Designing a nanobody against a Ktedonobacterales response regulator

The target was a response regulator transcription factor from a Ktedonobacterales bacterium, possibly just one domain of the full protein. The site was a largely helical surface, with its neighboring loops, where hydrophobic side chains lay among charged ones. Nothing here was measured: all structures and effects came from structure prediction.

Target sequence: MSYPASLTVLVADPDRAQQQIVAECLRSRYQVVAARSIAETVDVIARSRPQILLLELDMPDGDALPLVRKIREERSTQHMIIACVTRRSAIRDKVTGFQAGADDYIVKPINPETFLWRVVLLSRLRQLTY

Starting nanobody (VHH, 123 residues): QVQLQESGGGLVQAGSSLRLACAATGSIFSKYVMGWYRQAPGKQRGMVAIISAKGFTIYADSVKGRFTISRDNAKNTVYLQMNSLKPEDTATYYCHATGSRDPYGDYGSDNYWGQGTQVTVSS

The predicted pose of the binder on its target:
Amino acid sequence: MSYPASLTVLVADPDRAQQQIVAECLRSRYQVVAARSIAETVDVIARSRPQILLLELDMPDGDALPLVRKIREERSTQHMIIACVTRRSAIRDKVTGFQAGADDYIVKPINPETFLWRVVLLSRLRQLTY
Amino acid sequence: QVQLQESGGGLVQAGSSLRLACAATGSIFSKYVMGWYRQAPGKQRGMVAIISAKGFTIYADSVKGRFTISRDNAKNTVYLQMNSLKPEDTATYYCHATGSRDPYGDYGSDNYWGQGTQVTVSS
């Protein structure tokens, strides 16, 4: 099997420090693109067509859970792998995230030593279901 | 160079409808993600509805089913049809436009805001 092209991961998070940490964890294996608001996330999804979305739910322009639901409703995006990466940590928040259609829910702070492998597992999930 | 001007706000009774309009001047309206946001006193500005260049729409849970965002590229205008208004919809409503310059970088998007239009819903 030839080596496949790198998958694109969109990191949707308003925190510049978080953006840098995640990009550093992932850039050895993934093409990383960024967005810092819900509106910008919508724009970048259209332009870059990422396979994986890492989404902070508490955006400067509001709650991002409606975006998760809309991604699942649209044929063109419904198979995107979505992990919520957020400080929201209540059991109810996690249940709501999975019910909206997230594939994973990661409570901040992330562990930089293991985060790449969590995303690798998400990549494998996409391959098994797609 | 893009300027946004909202209109259509006002004082209405609960259960009423209003239509907000946001006229864009200057640059390319059809390429931007357009949105409506609102801010009540003492609250953060929050997303009400967003519409992409291709018509992909997102609504805040509090307005879904009652509000409809649309765009008219011929008039460079985005609309918010607000039905079944409630007192909790009282806020200043802002039009917003954004477009990213670089899909692979963390460089900024163009971001434009209108001045806002007041919507007040009495019981």

Numbering runs sequentially along each chain and follows no antibody scheme. In the starting model, the binder's CDR2 covered target Ile38, Ala39, Val42, Pro66, Leu67 and Lys70, while CDR3 reached target Glu40, Asp43 and a nearby strand. The framework added hydrogen bonds to target Asp61 and salt bridges to target Arg69 and Glu73.

The first design combined V33F in CDR1 with S100H and P103M in CDR3. Binder Val33 had rested against target Ala39, Val42 and Asp43, Ser100 had made a backbone hydrogen bond to target Asp43, and Pro103 had only grazed the surface. The design ranked far lower than the start and was dropped. It could not be placed reliably on the target. A phenyl ring may have been too large for the snug spot under position 33, but no single mutation could be blamed.

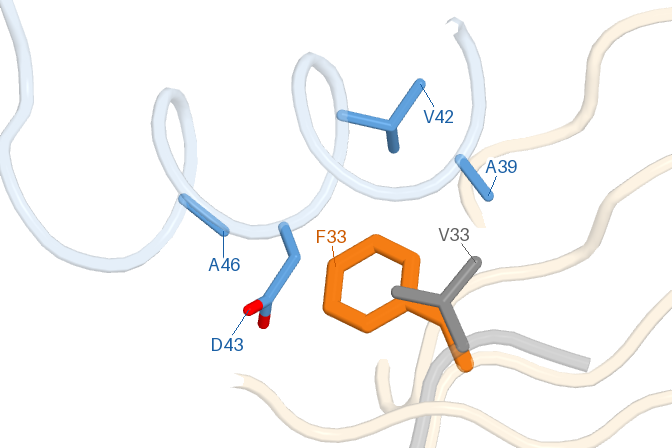
V33F beside target Ala39, Val42, Asp43 and Ala46, with the old side chain gray, the new one orange and target residues blue, as in all the close-ups. Only one of the repeated predictions is pictured each time, with dashes for its possible hydrogen bonds; the text goes by what most predictions agree on, which may be fewer bonds.

Next came S100W, Y104N and G108Q, all in CDR3. Besides Ser100 and its bond to target Asp43, these replaced Tyr104, which lay against target Gln31 and Val33, and Gly108, which skimmed target Arg36. The modelled interaction got much weaker, so the start was retained. None of the new residues held a stable contact, and binder Ser109 lost its hydrogen bond to target Glu40, among other losses. Together the mutations probably unseated the loop.

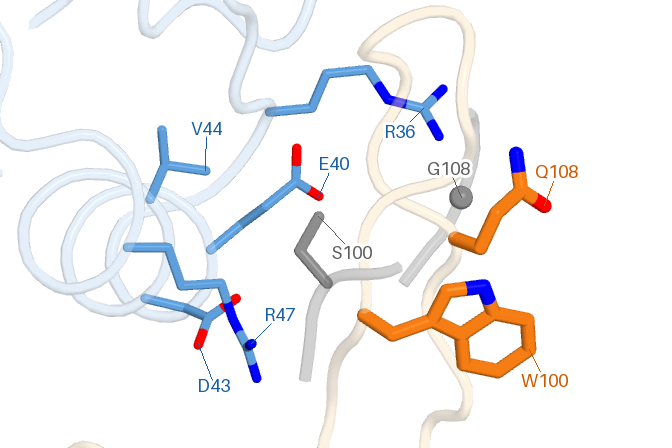
S100W and G108Q with target Arg36, Glu40, Asp43, Val44 and Arg47.

Y59K changed a CDR2 tyrosine that only brushed target Pro66. The mutation was expected to hurt and was discarded. The lysine brushed the same proline, but the salt bridge from binder Lys64 to target Glu73 disappeared. A new positive charge near Lys64 may have disturbed that pairing.

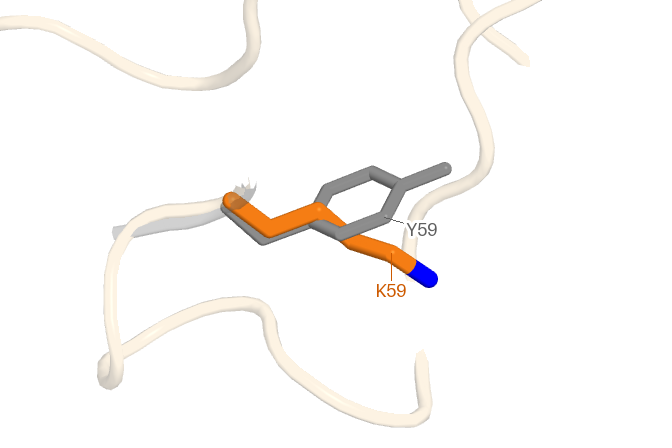
Y59K, with no target residue close enough to draw.

P103D put an acid in place of the CDR3 proline that lightly touched target Val33, Val44, Arg47 and Ser48. The ranking hardly moved, and the proline stayed. The aspartate found no lasting partner, not even target Arg47, so it apparently traded one marginal residue for another.

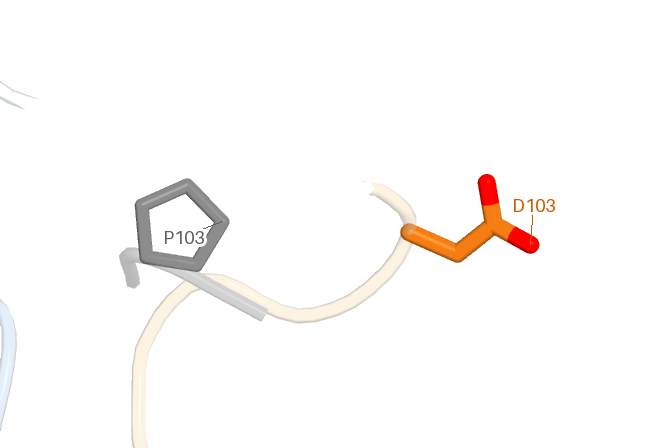
P103D, with the old binder laid onto the new pose and no target residue near enough to draw.

F56M replaced the CDR2 ring that sat on target Val42, Leu67, Lys70 and Glu74. By the score it was about even with the start, and it was not kept. Methionine lost target Leu67 but held the rest, suggesting that a flexible hydrophobic chain could do much of the ring's job.

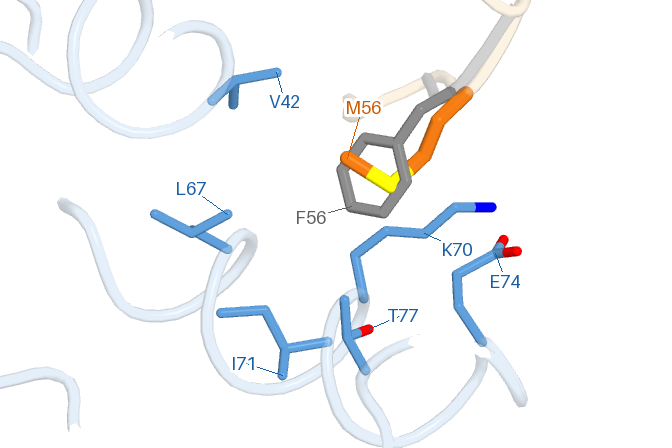
F56M among target Val42, Leu67, Lys70, Ile71, Glu74 and Thr77.

I58Y altered a nearby CDR2 residue, which nestled against target Pro66, Leu67 and Lys70. This design was far inferior by the score and was set aside. The prediction gave no dependable binding orientation. Most likely the tyrosine needed more room than this patch offered and pushed the surfaces apart.

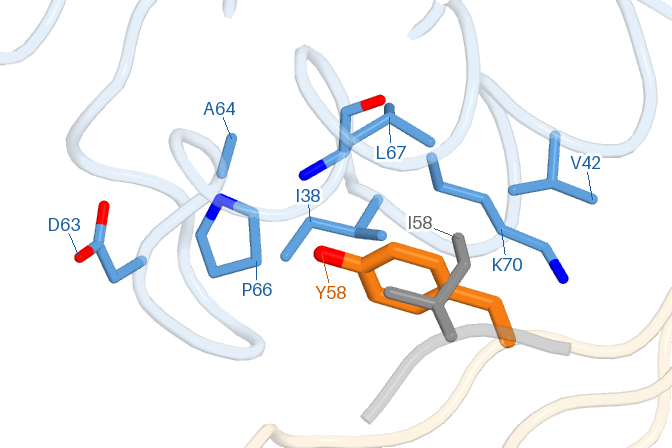
I58Y with target Ile38, Val42, Asp63, Pro66, Leu67 and Lys70.

G99R added a long, charged side chain to CDR3, where the glycine had made only faint contact with target Asp43. It ranked higher and became the best design so far. The arginine ended up near target Arg47, a like charge, while binder Tyr104 gained contact with target Ser48. Those contacts did not really explain the gain. Replacing a flexible glycine may have helped set the shape of the loop.

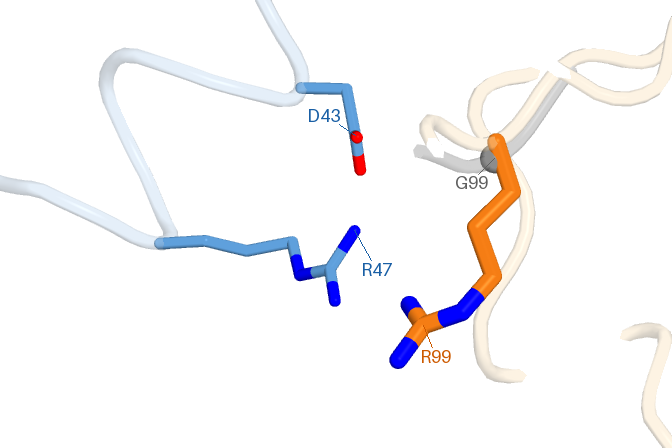
G99R beside target Asp43 and Arg47.

With Arg99 in place, P103K changed the proline, which now leaned on target Arg47. The modelled interaction was essentially unchanged, and the mutation was left out. Lysine kept that contact. Binder Tyr104 and Gly105 gained backbone hydrogen bonds to target Ala34 and Arg36, respectively, but Tyr104 left target Ser48. The loop seemed to have found another, equally good arrangement.

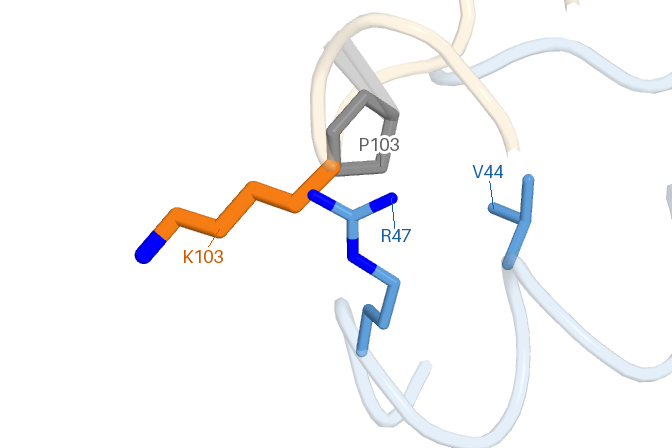
P103K near target Val44 and Arg47.

V33T swapped the CDR1 valine over target Ala39, Val42 and Asp43 for a polar residue of similar shape. The modelled interaction got stronger, making this the best design so far. Threonine gave up target Ala39, stayed against Val42 and Asp43, and hydrogen bonded to Asp43. In CDR2, Ile50 reached target Val42, Phe56 reached target Ile71, and Lys54 bonded to the backbone of target Ala46, although binder Ile58, Pro103 and Tyr104 each lost some contact. A hydroxyl probably suited the neighboring carboxylate better than a methyl had.

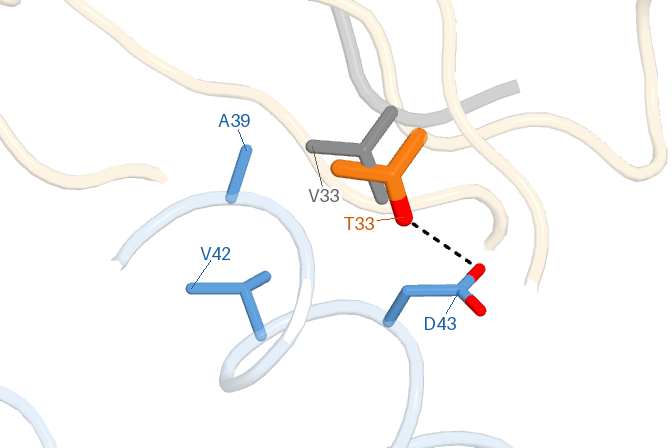
V33T against target Ala39, Val42 and Asp43.

D102L replaced a CDR3 aspartate that had no consistent contact with the target. The design ranked about level with the best so far and was not adopted. Leucine did settle against target Val44 and Arg47, but the extra contact brought no predicted benefit, perhaps because it came from a mobile part of the loop.

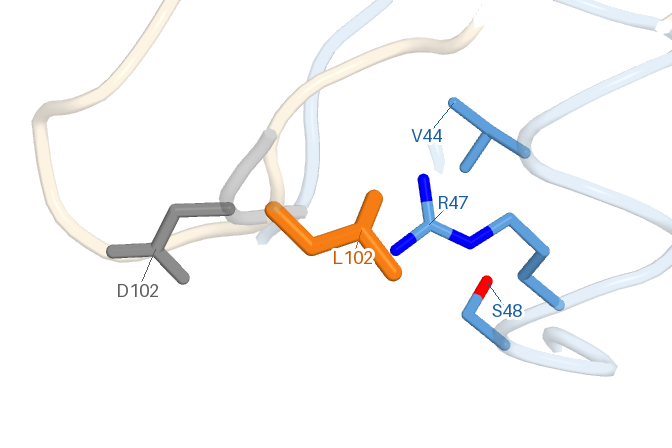
D102L with target Val44, Arg47 and Ser48.

Another design combined I58V, S100V and D106G. At this stage binder Ile58 touched target Leu67 and Lys70, the Ser100 backbone bonded to target Asp43 and Arg47, and Asp106 had no regular partner. The combination was superior by the score, and all three mutations were carried forward. Val58 recovered target Pro66. Val100 kept the backbone bonds and added side-chain contact with target Glu40 and Val44, while Gly106 just grazed target Ala34. Binder Pro103 gained target Val44 and a backbone hydrogen bond with Ala34, which binder Tyr107 no longer touched. Closer hydrophobic packing was a plausible reason, though the credit could not be divided.

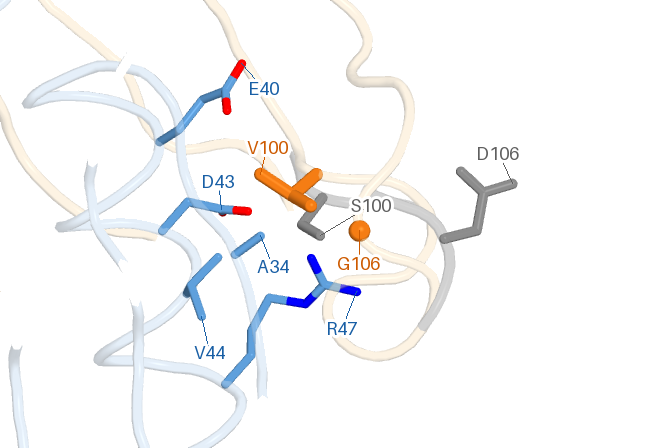
S100V and D106G with target Ala34, Glu40, Asp43, Val44 and Arg47.

R99K then shortened the binder arginine, which lay against target Arg47 despite their shared charge. It was expected neither to help nor to hurt, so arginine remained. Lysine only brushed target Asp43. This suggested that the earlier gain over glycine had not depended on a specific arginine pairing.

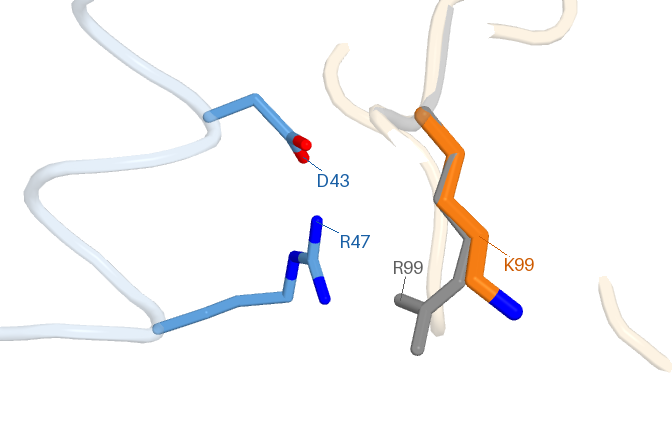
R99K beside target Asp43 and Arg47.

V100I added a carbon to the valine that touched target Glu40 and Val44 and bonded through its backbone to Asp43 and Arg47. The result was a near tie, and valine was retained. Isoleucine preserved all of this and also reached target Ala35. Either branched hydrophobic residue apparently filled the spot adequately.

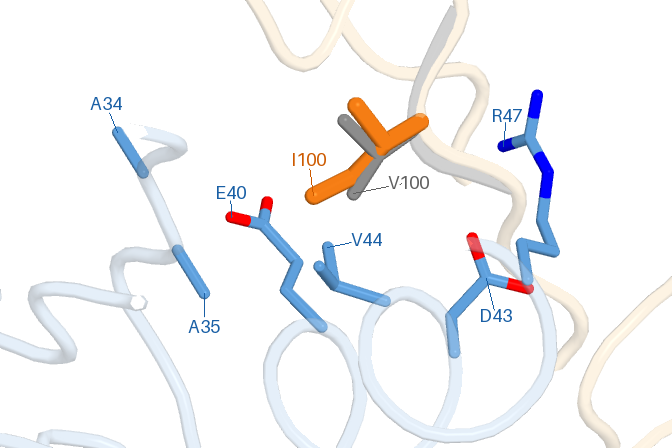
V100I among target Ala34, Ala35, Glu40, Asp43, Val44 and Arg47.

T33K, I50S and V58I were made together. Binder Thr33 had touched target Val42 and bonded to Asp43, Ile50 had covered target Ile38, Ala39 and Val42, and Val58 had met target Pro66, Leu67 and Lys70. The design ranked much lower and was rejected. No trustworthy complex emerged. Since isoleucine had worked at 58 before, the likelier causes were crowding by lysine at 33, lost hydrophobic cover at 50, or both.

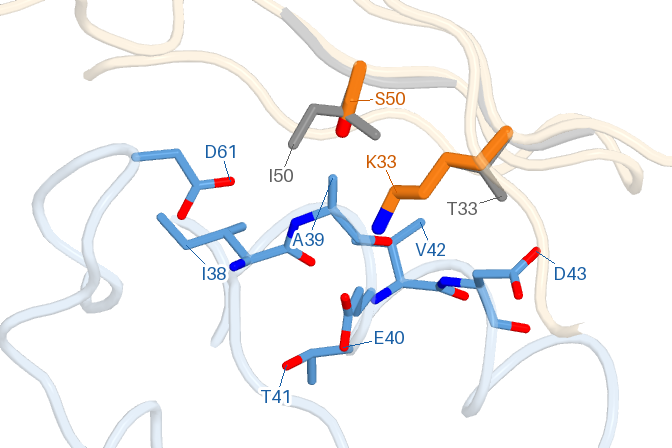
T33K and I50S, with the variant laid onto the earlier design's pose, near target Ile38, Ala39, Glu40, Val42, Asp43 and Asp61.

T33A alone trimmed the threonine that contacted target Val42 and hydrogen bonded to Asp43. The modelled interaction stayed about as strong, and threonine was kept. Alanine merely touched target Asp43, so the hydrogen bond was dispensable in this background. That tempered the explanation for V33T: relief from valine's hydrophobic bulk beside the acid may have mattered as much as the bond.

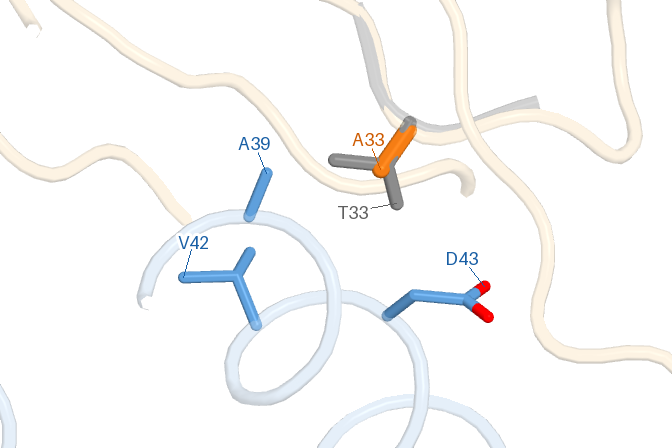
T33A with target Ala39, Val42 and Asp43.

Y59S removed the ring from the binder tyrosine at the fringe of target Pro66. The score showed no real difference, and the mutation was not taken up. Serine made the same glancing contact. The earlier setback with lysine therefore probably reflected its charge or length more than the missing ring, although the backgrounds differed.

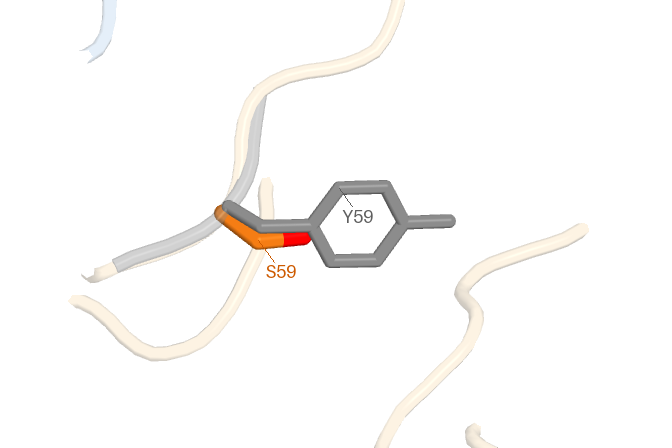
Y59S, with no target residue within drawing distance.

V58Q put an amide where the binder valine met target Pro66, Leu67 and Lys70. It was expected to hurt badly and was discarded. Glutamine still touched target Pro66 and Leu67 but lost Lys70. Binder Phe56 also lost target Ile71, and binder Asp61 shifted against target Pro66. A longer, polar side chain seemed a poor match for this hydrophobic patch.

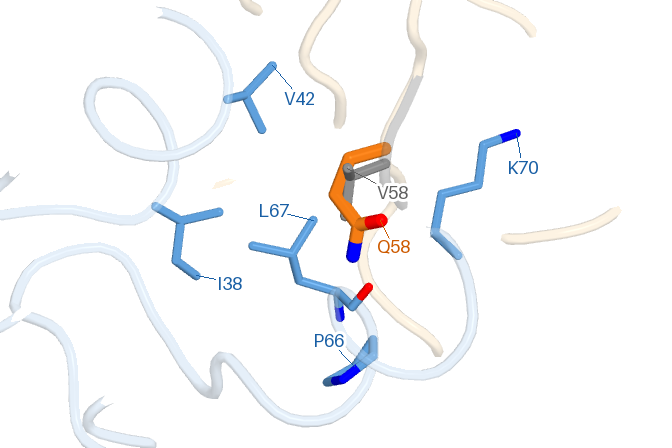
V58Q with target Ile38, Val42, Pro66, Leu67 and Lys70.

The best design overall carried V33T, I58V, G99R, S100V and D106G. It ranked far higher than the start, and its interface was predicted with confidence.

Final sequence: QVQLQESGGGLVQAGSSLRLACAATGSIFSKYTMGWYRQAPGKQRGMVAIISAKGFTVYADSVKGRFTISRDNAKNTVYLQMNSLKPEDTATYYCHATRVRDPYGGYGSDNYWGQGTQVTVSS

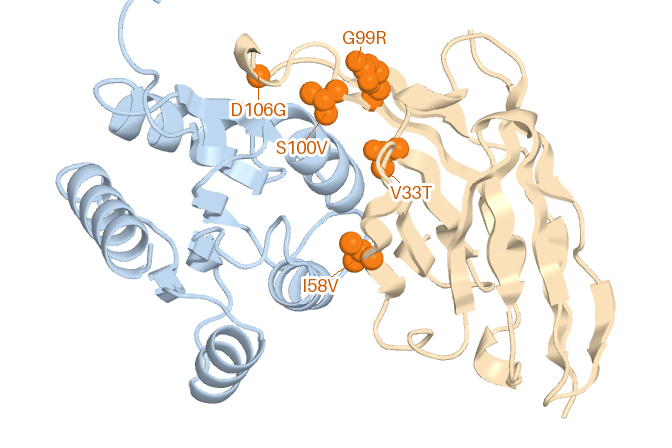
The final complex, with the target pale blue, the binder pale orange and the side chains that differ from the start as orange spheres.

For this target, the predictions favored hydrophobic CDR2 residues over the helical surface. Binder position 58 needed a compact aliphatic side chain, valine or isoleucine, against target Pro66, Leu67 and Lys70. Position 56 accepted phenylalanine or methionine. Ile50 covered target Ile38, Ala39 and Val42 and looked worth preserving, though it was never changed alone.

Around target Asp43, the models preferred a small residue at binder position 33, threonine or alanine. They favored arginine or lysine at 99, and the top-ranked designs had valine or isoleucine at 100, with its backbone bonded to target Asp43 and Arg47. Positions 102 and 103 were permissive. The framework contacts were never mutated directly but persisted in the final model: binder Tyr37 and Met47 with target Asp61, binder Asp61 with target Arg69, and binder Lys64 with target Glu73.

The predictions argued most clearly against tyrosine or glutamine at binder position 58, and less strongly against lysine at 59. Large residues at 33 and aromatic ones at 100 were also suspect, although they appeared only alongside other mutations.